# Redesigning an antibody Fv against a bacterial protein

The target was a bacterial large polyvalent protein associated domain-containing protein, possibly just one domain of it.

Target sequence: MTLNHVQERLINELMDYARKEYPEIRLGEITDSPSSSDHVWVIIKGIDWDDDDRVTDFTEYMSGKQEDVLVEYGYPISLMPVSMQ

Starting Fv, numbered sequentially along each chain: VH: EVQLQESGPSLVKPSQTLSLTCSVTGDAVSNDVWSWIRKFPGNKLEYMGYIAKTGSTEYHPSLKSRISITRDTSKNQHYLQLSSVTTEDTATYYCANFYLEYWGEGTLVTVSA VL: DIVLTQSPATLSVTPGDSVSLSCRASQSVYNVLHWYQQKSHESPRLLIKYASESISGIPSRFSGSGSGTDFTLSINSVETEDFGMYFCQQDYEFPDTFGGGTKLEIK

The two are predicted to dock like this:
């Protein structure tokens, strides 16, 4: 998928925010949501996300910042912690 | 402010193990991810690997069989060990944080018979 | 591994000139490309993160642009303290990799 410059800046801001608590994460594939082509999913690599508590903690940590981005800029972007093989 | 300083021997013989210490001040070593980088003669930089906040490690594939990065939270230090060195391991070795914003001063290690 | 190719290898300029340094990635790294300066006998110093984002304490004459595979570091009105090595680095895909560097030297 093709991102505009605003989306790239916002993804970087979300990554910086995430890295304050999860410093080893890396930006993985960027794709649209299966349920909405306007919703950007940023796959997050670098951590073993098989721990359900860690996934929950990450999701809760990011939820407010991702909502702020949506409300202020109109871009639905989610950092997605997915299991690594 | 975070500060990093490498220490260790400046001369190592071939087939020996290179061992370096990175001393961290201004942050707890357990609160961040710490990296080792080396610069070869001719200005080539190589990212060697890191130790994550959890203590897990990831290493450059070409080094994986002979590298170890560890830490000691009580001394606020992390360590590089590189076994079976050759003259091709002669380089300046740096420790840095994961984002490579804070670098140590670097230490030249020469591998020579 | 993602290969970063920097050009030119050496750039000879007079103080006051404006210059551009190129970094090309072997595959897309999005904007996850950072620039460092290394002067003789010093450690690398981060100049620009995420292709174009400024760093506190770095002179505004340094700027970056590009995305995907083609990236540029620009130095507007080079000063004598700017001579040294410049490296690009990607941390999109492990292992992190660096370009071979551009030496900025006095003409």
């Amino acid at each position: 998928m093709t991102l505009n410059h605003v989306q790239e800046r916002l993804i970087n801001e979300l990554m910086d925010y995430a890295r304050k608590e999860y410093p080893e994460i890396r930006l993985g594939e960027i794709t649209d949501s299966p349920s909405s082509s306007d919703h950007v999913w940023v796959i997050i690599k670098g951590i073993d996300w098989d721990d359900d508590d860690r996934v929950t903690d990450f999701t809760e940590y990011m939820s407010g910042k991702q909502e702020d981005v949506l409300v202020e800029y109109g871009y639905p972007i989610s950092l997605m912690p997915v299991s690594m093989q | 402010e975070v500060q990093l300083q490498e220490s260790g021997p400046s001369l190592v013989k071939p087939s020996q193990t290179l061992s370096l210490t990175c001393s961290v001040t201004g942050d707890a070593v357990s609160n961040d991810v710490w990296s080792w980088i080396r610069k070869f003669p001719g200005n080539k930089l190589e990212y060697m690997g890191y130790i994550a906040k959890t203590g897990s490690t990831e290493y450059h594939p070409s080094l994986k069989s002979r590298i170890s990065i560890t830490r000691d939270t009580s001394k606020n230090q992390h360590y590089l060990q590189l076994s079976s060195v050759t003259t091709e391991d002669t380089a300046t070795y740096y420790c840095a944080n994961f984002y490579l914003e804070y670098w140590g001063e670097g230490t030249l290690v020469t591998v020579s018979a | 591994d993602i290969v970063l190719t920097q050009s030119p290898a050496t750039l000879s300029v007079t103080p006051g000139d404006s210059v551009s340094l190129s970094c090309r990635a072997s595959q897309s790294v999005y904007n996850v490309l950072h620039w460092y300066q290394q002067k003789s006998h010093e450690s690398p110093r981060l100049l620009i993160k995420y292709a174009s984002e400024s760093i506190s304490g770095i002179p505004s004459r340094f700027s970056g642009s590009g995305s995907g595979t083609d990236f540029t570091l620009s130095i507007n009105s080079v000063e004598t303290e700017d001579f040294g090595m410049y490296f690009c680095q990607q941390d999109y895909e492990f292992p992190d990799t660096f370009g071979g560097g551009t030496k900025l030297e006095i003409k």

All structures and binding effects here were predicted by computer, not measured.

## Design 1

Under heavy Tyr50→Glu and light Tyr30→Glu, predicted affinity fell below that of the starting template. The rings had rested on target Glu24 and Ile30, respectively, and the variant could not be placed reliably. A carboxylate probably suited neither an acidic neighbour nor a hydrophobic one.

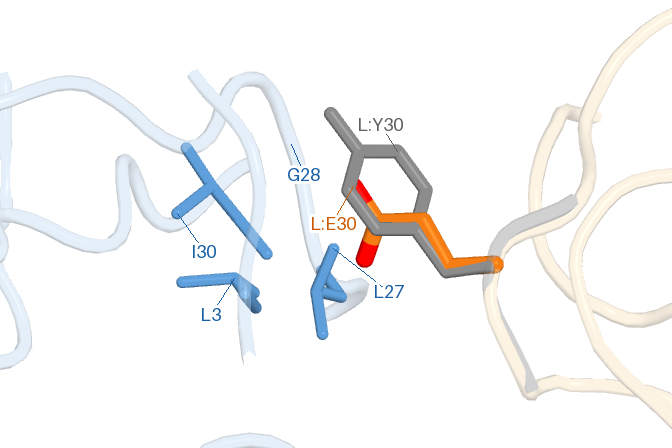
Light Tyr30→Glu overlaid on the template's pose near target Leu27 and Ile30, with the old side chain gray, the new one orange and target residues blue. The close-ups each come from a single predicted structure, whose polar contacts are dashed; only those that persist from model to model count as bonds in the text.

## Design 2

The computed verdict on light Phe94→Leu and Asp96→Gly was reduced binding. Both original residues had held target Arg26, the ring by packing and the acid by a salt bridge. No dependable pose emerged, plausibly because arginine's flat, positive group had lost two well-matched partners.

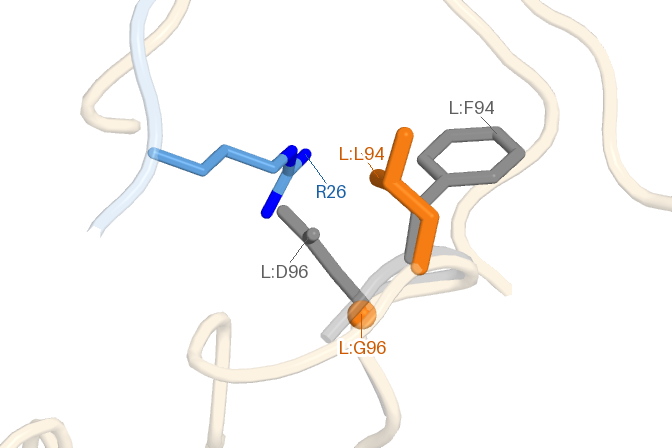
Light Phe94→Leu and Asp96→Gly overlaid on the template's pose beside target Arg26.

## Design 3

Relative to the template, light Tyr50→His and Glu93→Met seemed to disfavor the modelled complex. Light Tyr50 had packed against target Asn12 and hydrogen-bonded to target Arg19, while light Glu93 had no consistent partner. The shorter histidine was the likelier cause, although the new pose was too uncertain to tell.

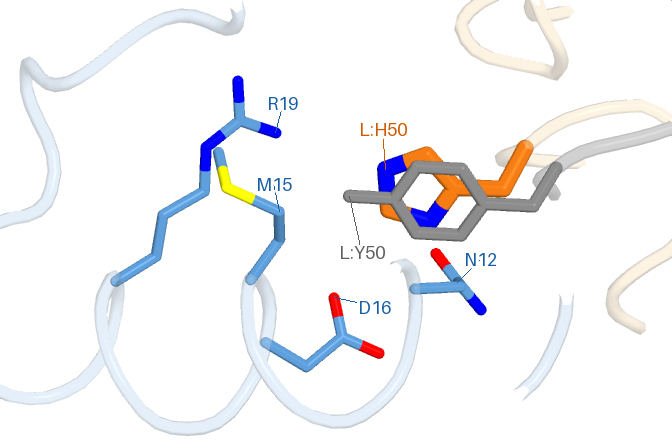
Light Tyr50→His with target Asn12, Asp16 and Arg19.

## Design 4

Heavy Tyr50→Met, heavy Phe98→Leu and light Tyr92→Phe were predicted to make a better binder, which became the template.

The pose shifted. Heavy Met50 covered target Pro23 as well as Glu24, heavy Leu98 kept target Pro23 but traded Glu24 for Arg19, and light Phe92 kept target Leu27 while leaving Gly28. Heavy Ala52 replaced heavy Lys53 against the proline, heavy Glu58 gained a salt bridge to target Arg26, and heavy Tyr99 lost its hydrogen bond to the target Arg19 backbone. Hydrophobic packing around the proline may have helped, but no single change could be credited.

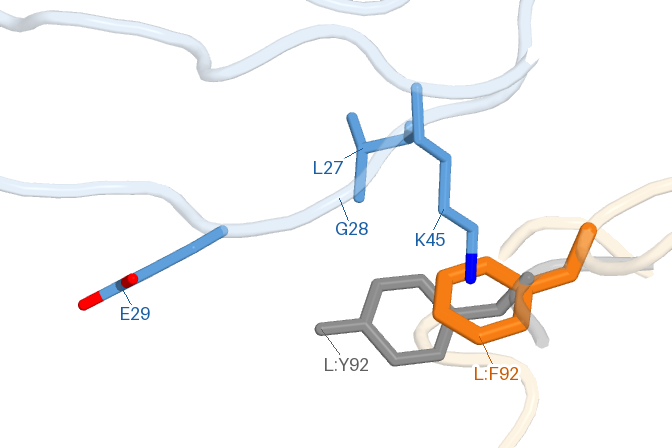
Light Tyr92→Phe with target Leu27 and Gly28.

## Design 5

With heavy Met50→Tyr and Tyr99→Ser, predicted affinity rose sharply, and both changes were kept. Like the methionine, the restored tyrosine lay against target Pro23, but it also hydrogen-bonded to the target Glu24 backbone. Heavy Ser99 gave up its predecessor's contacts with target Asp16. Elsewhere, heavy Lys53 reached target Glu21, while heavy Glu58 and light Asp91 released target Arg26. The new hydrogen bond may have contributed, though these mixed exchanges did not fully explain so large a gain.

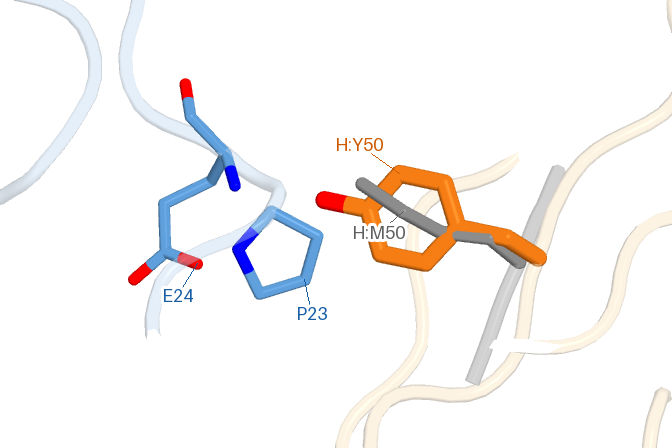
Heavy Met50→Tyr with target Pro23 and Glu24.

## Design 6

For light Tyr30→Ser and Asp91→Asn, the predicted verdict was greatly reduced binding. The tyrosine had covered target Leu27 and Ile30, and the aspartate had formed a salt bridge with target Arg19. The pose moved, and neither replacement held a lasting contact. Asparagine has aspartate's shape without its charge, so the lost ion pair was a plausible cause.

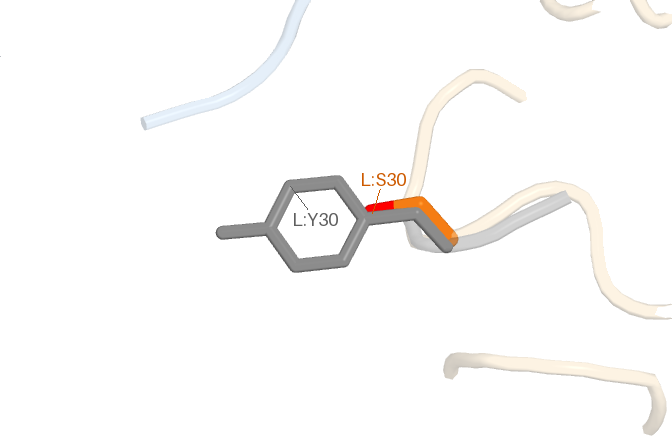
Light Tyr30→Ser, with the template overlaid on the new pose and no target residue near enough to draw.

## Design 7

Heavy Glu58→Arg and light Tyr30→Ser seemed to leave predicted complex formation about the same, and the template stayed. Heavy Glu58 had only grazed target Glu24 and Arg26, and its replacement put a like charge near the latter. Light Ser30 merely brushed target Leu27, while light Asp91 regained a backbone hydrogen bond to target Arg26. The ring at light 30 thus looked dispensable, pointing to light Asp91→Asn as the costlier change in design 6.

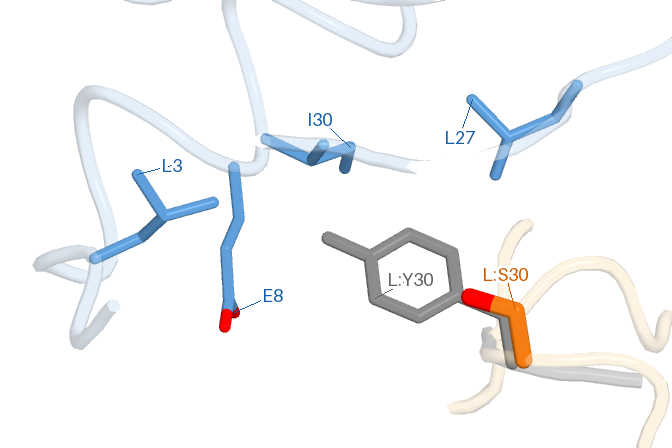
Light Tyr30→Ser with target Leu27 and Ile30.

## Design 8

Against the template, heavy Tyr50→Ser and light Asn31→Glu were predicted to give a far poorer binder. The serine hardly reached target Pro23 and lost the hydrogen bond to target Glu24. Light 31 remained marginal near target Asn12, now also skimming the acidic target Glu8. New salt bridges, from heavy Glu58 to target Arg26 and light Glu93 to target Lys45, apparently could not compensate.

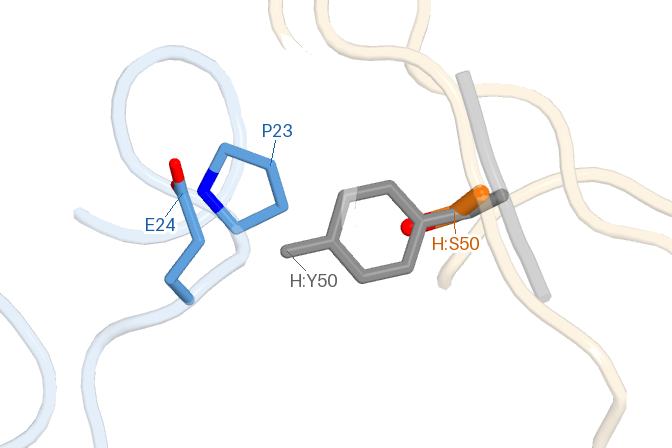
Heavy Tyr50→Ser with target Pro23 and Glu24.

## Design 9

Under heavy Asp32→Gly and Val33→Thr, computed affinity held roughly steady, and neither change was kept. Threonine, similar to valine in shape, preserved the packing against target Pro23. Glycine removed a salt bridge to target Lys20, suggesting that this pair had contributed little.

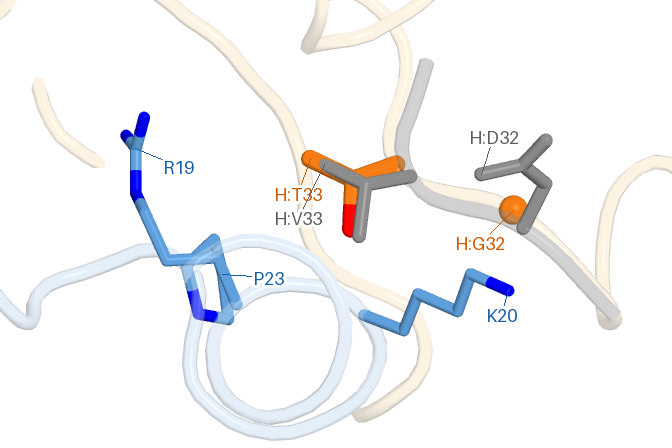
Heavy Asp32→Gly and Val33→Thr with target Lys20 and Pro23.

## Design 10

The modelled verdict on heavy Ala28→Ser, heavy Leu98→Phe and light Tyr30→Ser was much weaker binding. Heavy 28 had no stable contact either way, and the loss of packing at light 30 had been tolerated in design 7. Heavy Phe98 still touched target Arg19 and Pro23, but the pose shifted and heavy Tyr50 lost its hydrogen bond to target Glu24. The bulkier ring probably disturbed the fit.

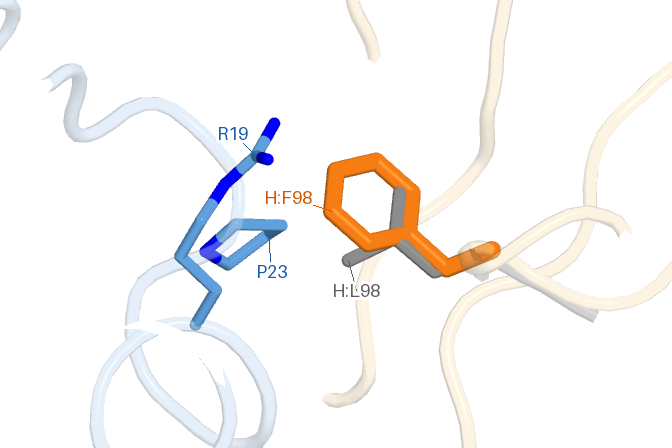
Heavy Leu98→Phe with target Arg19 and Pro23.

## Design 11

Relative to the template, heavy Tyr50→Asp and light Glu93→Met strongly disfavored the predicted complex, leaving no trustworthy pose. Light Glu93 had only skimmed target Arg26, so suspicion fell on heavy 50, where a short acid replaced the ring on target Pro23 and may have repelled target Glu24.

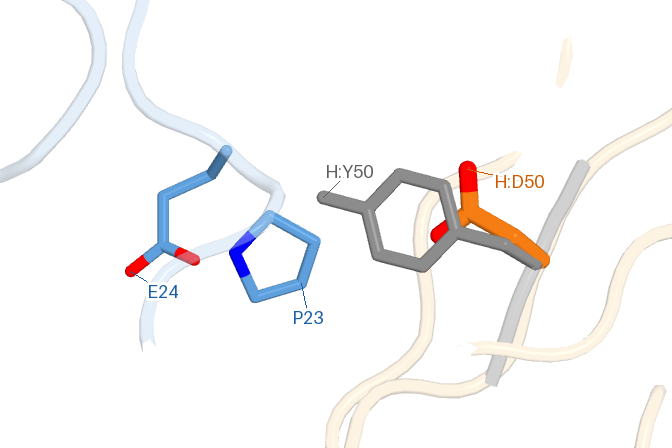
Heavy Tyr50→Asp overlaid on the template's pose near target Pro23 and Glu24.

## Design 12

Light Phe92→Trp and Asp96→Met were predicted to leave the Fv a much poorer binder. Its placement became uncertain. Tryptophan may have been too large where phenylalanine had met target Leu27, and neutral methionine could not keep the salt bridge to target Arg26, echoing design 2.

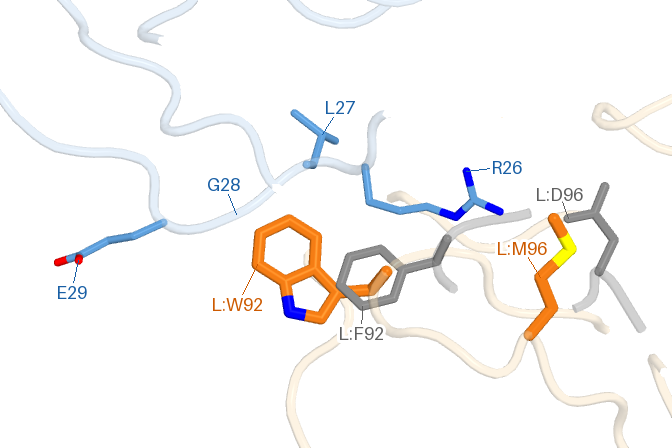
Light Phe92→Trp and Asp96→Met with target Arg26 and Leu27.

## Design 13

With heavy Leu98→Met and light Phe92→Leu, expected affinity dropped steeply. Light Leu92 still met target Leu27, while heavy Met98 kept target Pro23 but swapped Arg19 for Glu24. Heavy Tyr50 lost its proline packing and its hydrogen bond, simply resting against target Glu24 instead. As in design 10, altering heavy 98 may have unsettled that tyrosine.

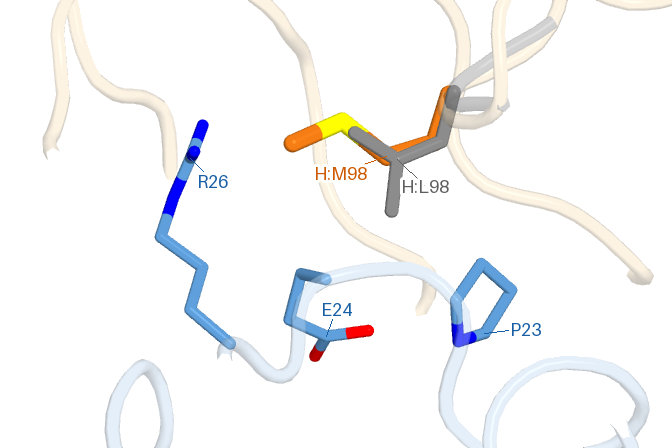
Heavy Leu98→Met near target Pro23, Glu24 and Arg26, with the template overlaid on the new pose.

## Design 14

The computed verdict on heavy Asp32→Tyr and Ser99→Phe was improved binding, and both changes entered the template. Where serine had made no lasting contact, heavy Phe99 lay against target Asp16, Arg19 and Lys20. Heavy Tyr32 gave up the salt bridge to target Lys20 and found no new partner. The gain therefore probably came from the phenylalanine, since even charged helix residues offer carbon surfaces for a ring to cover.

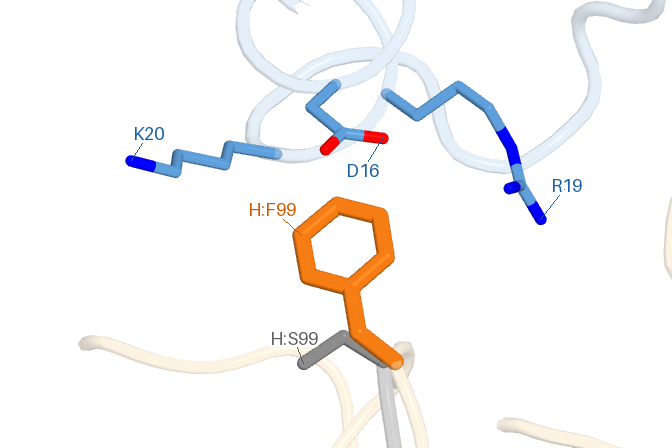
Heavy Ser99→Phe with target Asp16, Arg19 and Lys20.

## Design 15

Compared with that template, light Glu53→Asn and Phe94→Leu seemed to weigh heavily against the modelled complex. The glutamate had hydrogen-bonded to target Asn12, and the ring had leaned on target Arg26. Without a reliable new pose, the cause stayed open, although light Phe94→Leu had also accompanied the decline in design 2.

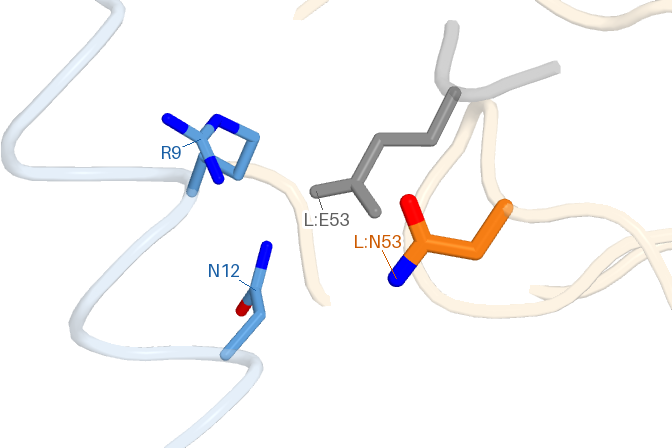
Light Glu53→Asn with target Arg9 and Asn12.

## What the predictions favored

Design 14 was the best overall, with far stronger predicted binding than the start. It carried heavy Asp32→Tyr, Phe98→Leu and Tyr99→Phe, plus light Tyr92→Phe.

Final Fv: VH: EVQLQESGPSLVKPSQTLSLTCSVTGDAVSNYVWSWIRKFPGNKLEYMGYIAKTGSTEYHPSLKSRISITRDTSKNQHYLQLSSVTTEDTATYYCANLFLEYWGEGTLVTVSA VL: DIVLTQSPATLSVTPGDSVSLSCRASQSVYNVLHWYQQKSHESPRLLIKYASESISGIPSRFSGSGSGTDFTLSINSVETEDFGMYFCQQDFEFPDTFGGGTKLEIK

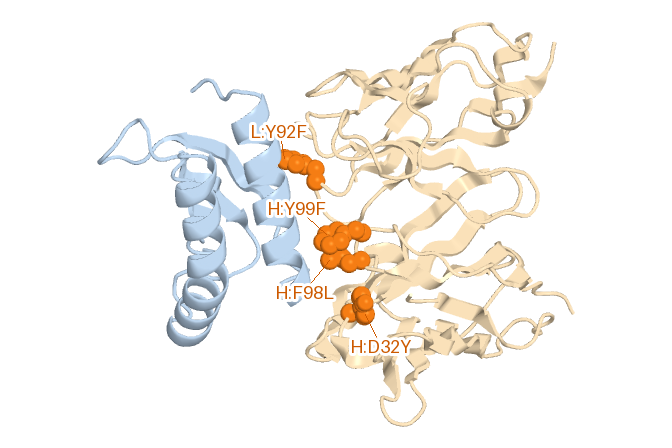
The final complex, with the target pale blue, the binder pale orange and side chains that differ from the start as orange spheres.

The predictions favored close packing around target Pro23, with tyrosine at heavy 50 also bonding to the target Glu24 backbone and leucine at heavy 98 spanning target Arg19 and Pro23. Phenylalanine suited heavy 99 against the target helix and light 92 against target Leu27. They also favored partners for both target arginines: an acid at light 91 for Arg19, and an acid at light 96 plus an aromatic ring at light 94 for Arg26. Light Tyr50 and Glu53 supplied hydrogen bonds to target Asp16 and Asn12, while light 30 and heavy 32 looked more forgiving.

The choices to avoid were small or acidic residues at heavy 50, phenylalanine or methionine at heavy 98, neutral residues at light 91 or 96, and leucine at light 94. Because every design combined changes, each of these preferences remained an inference.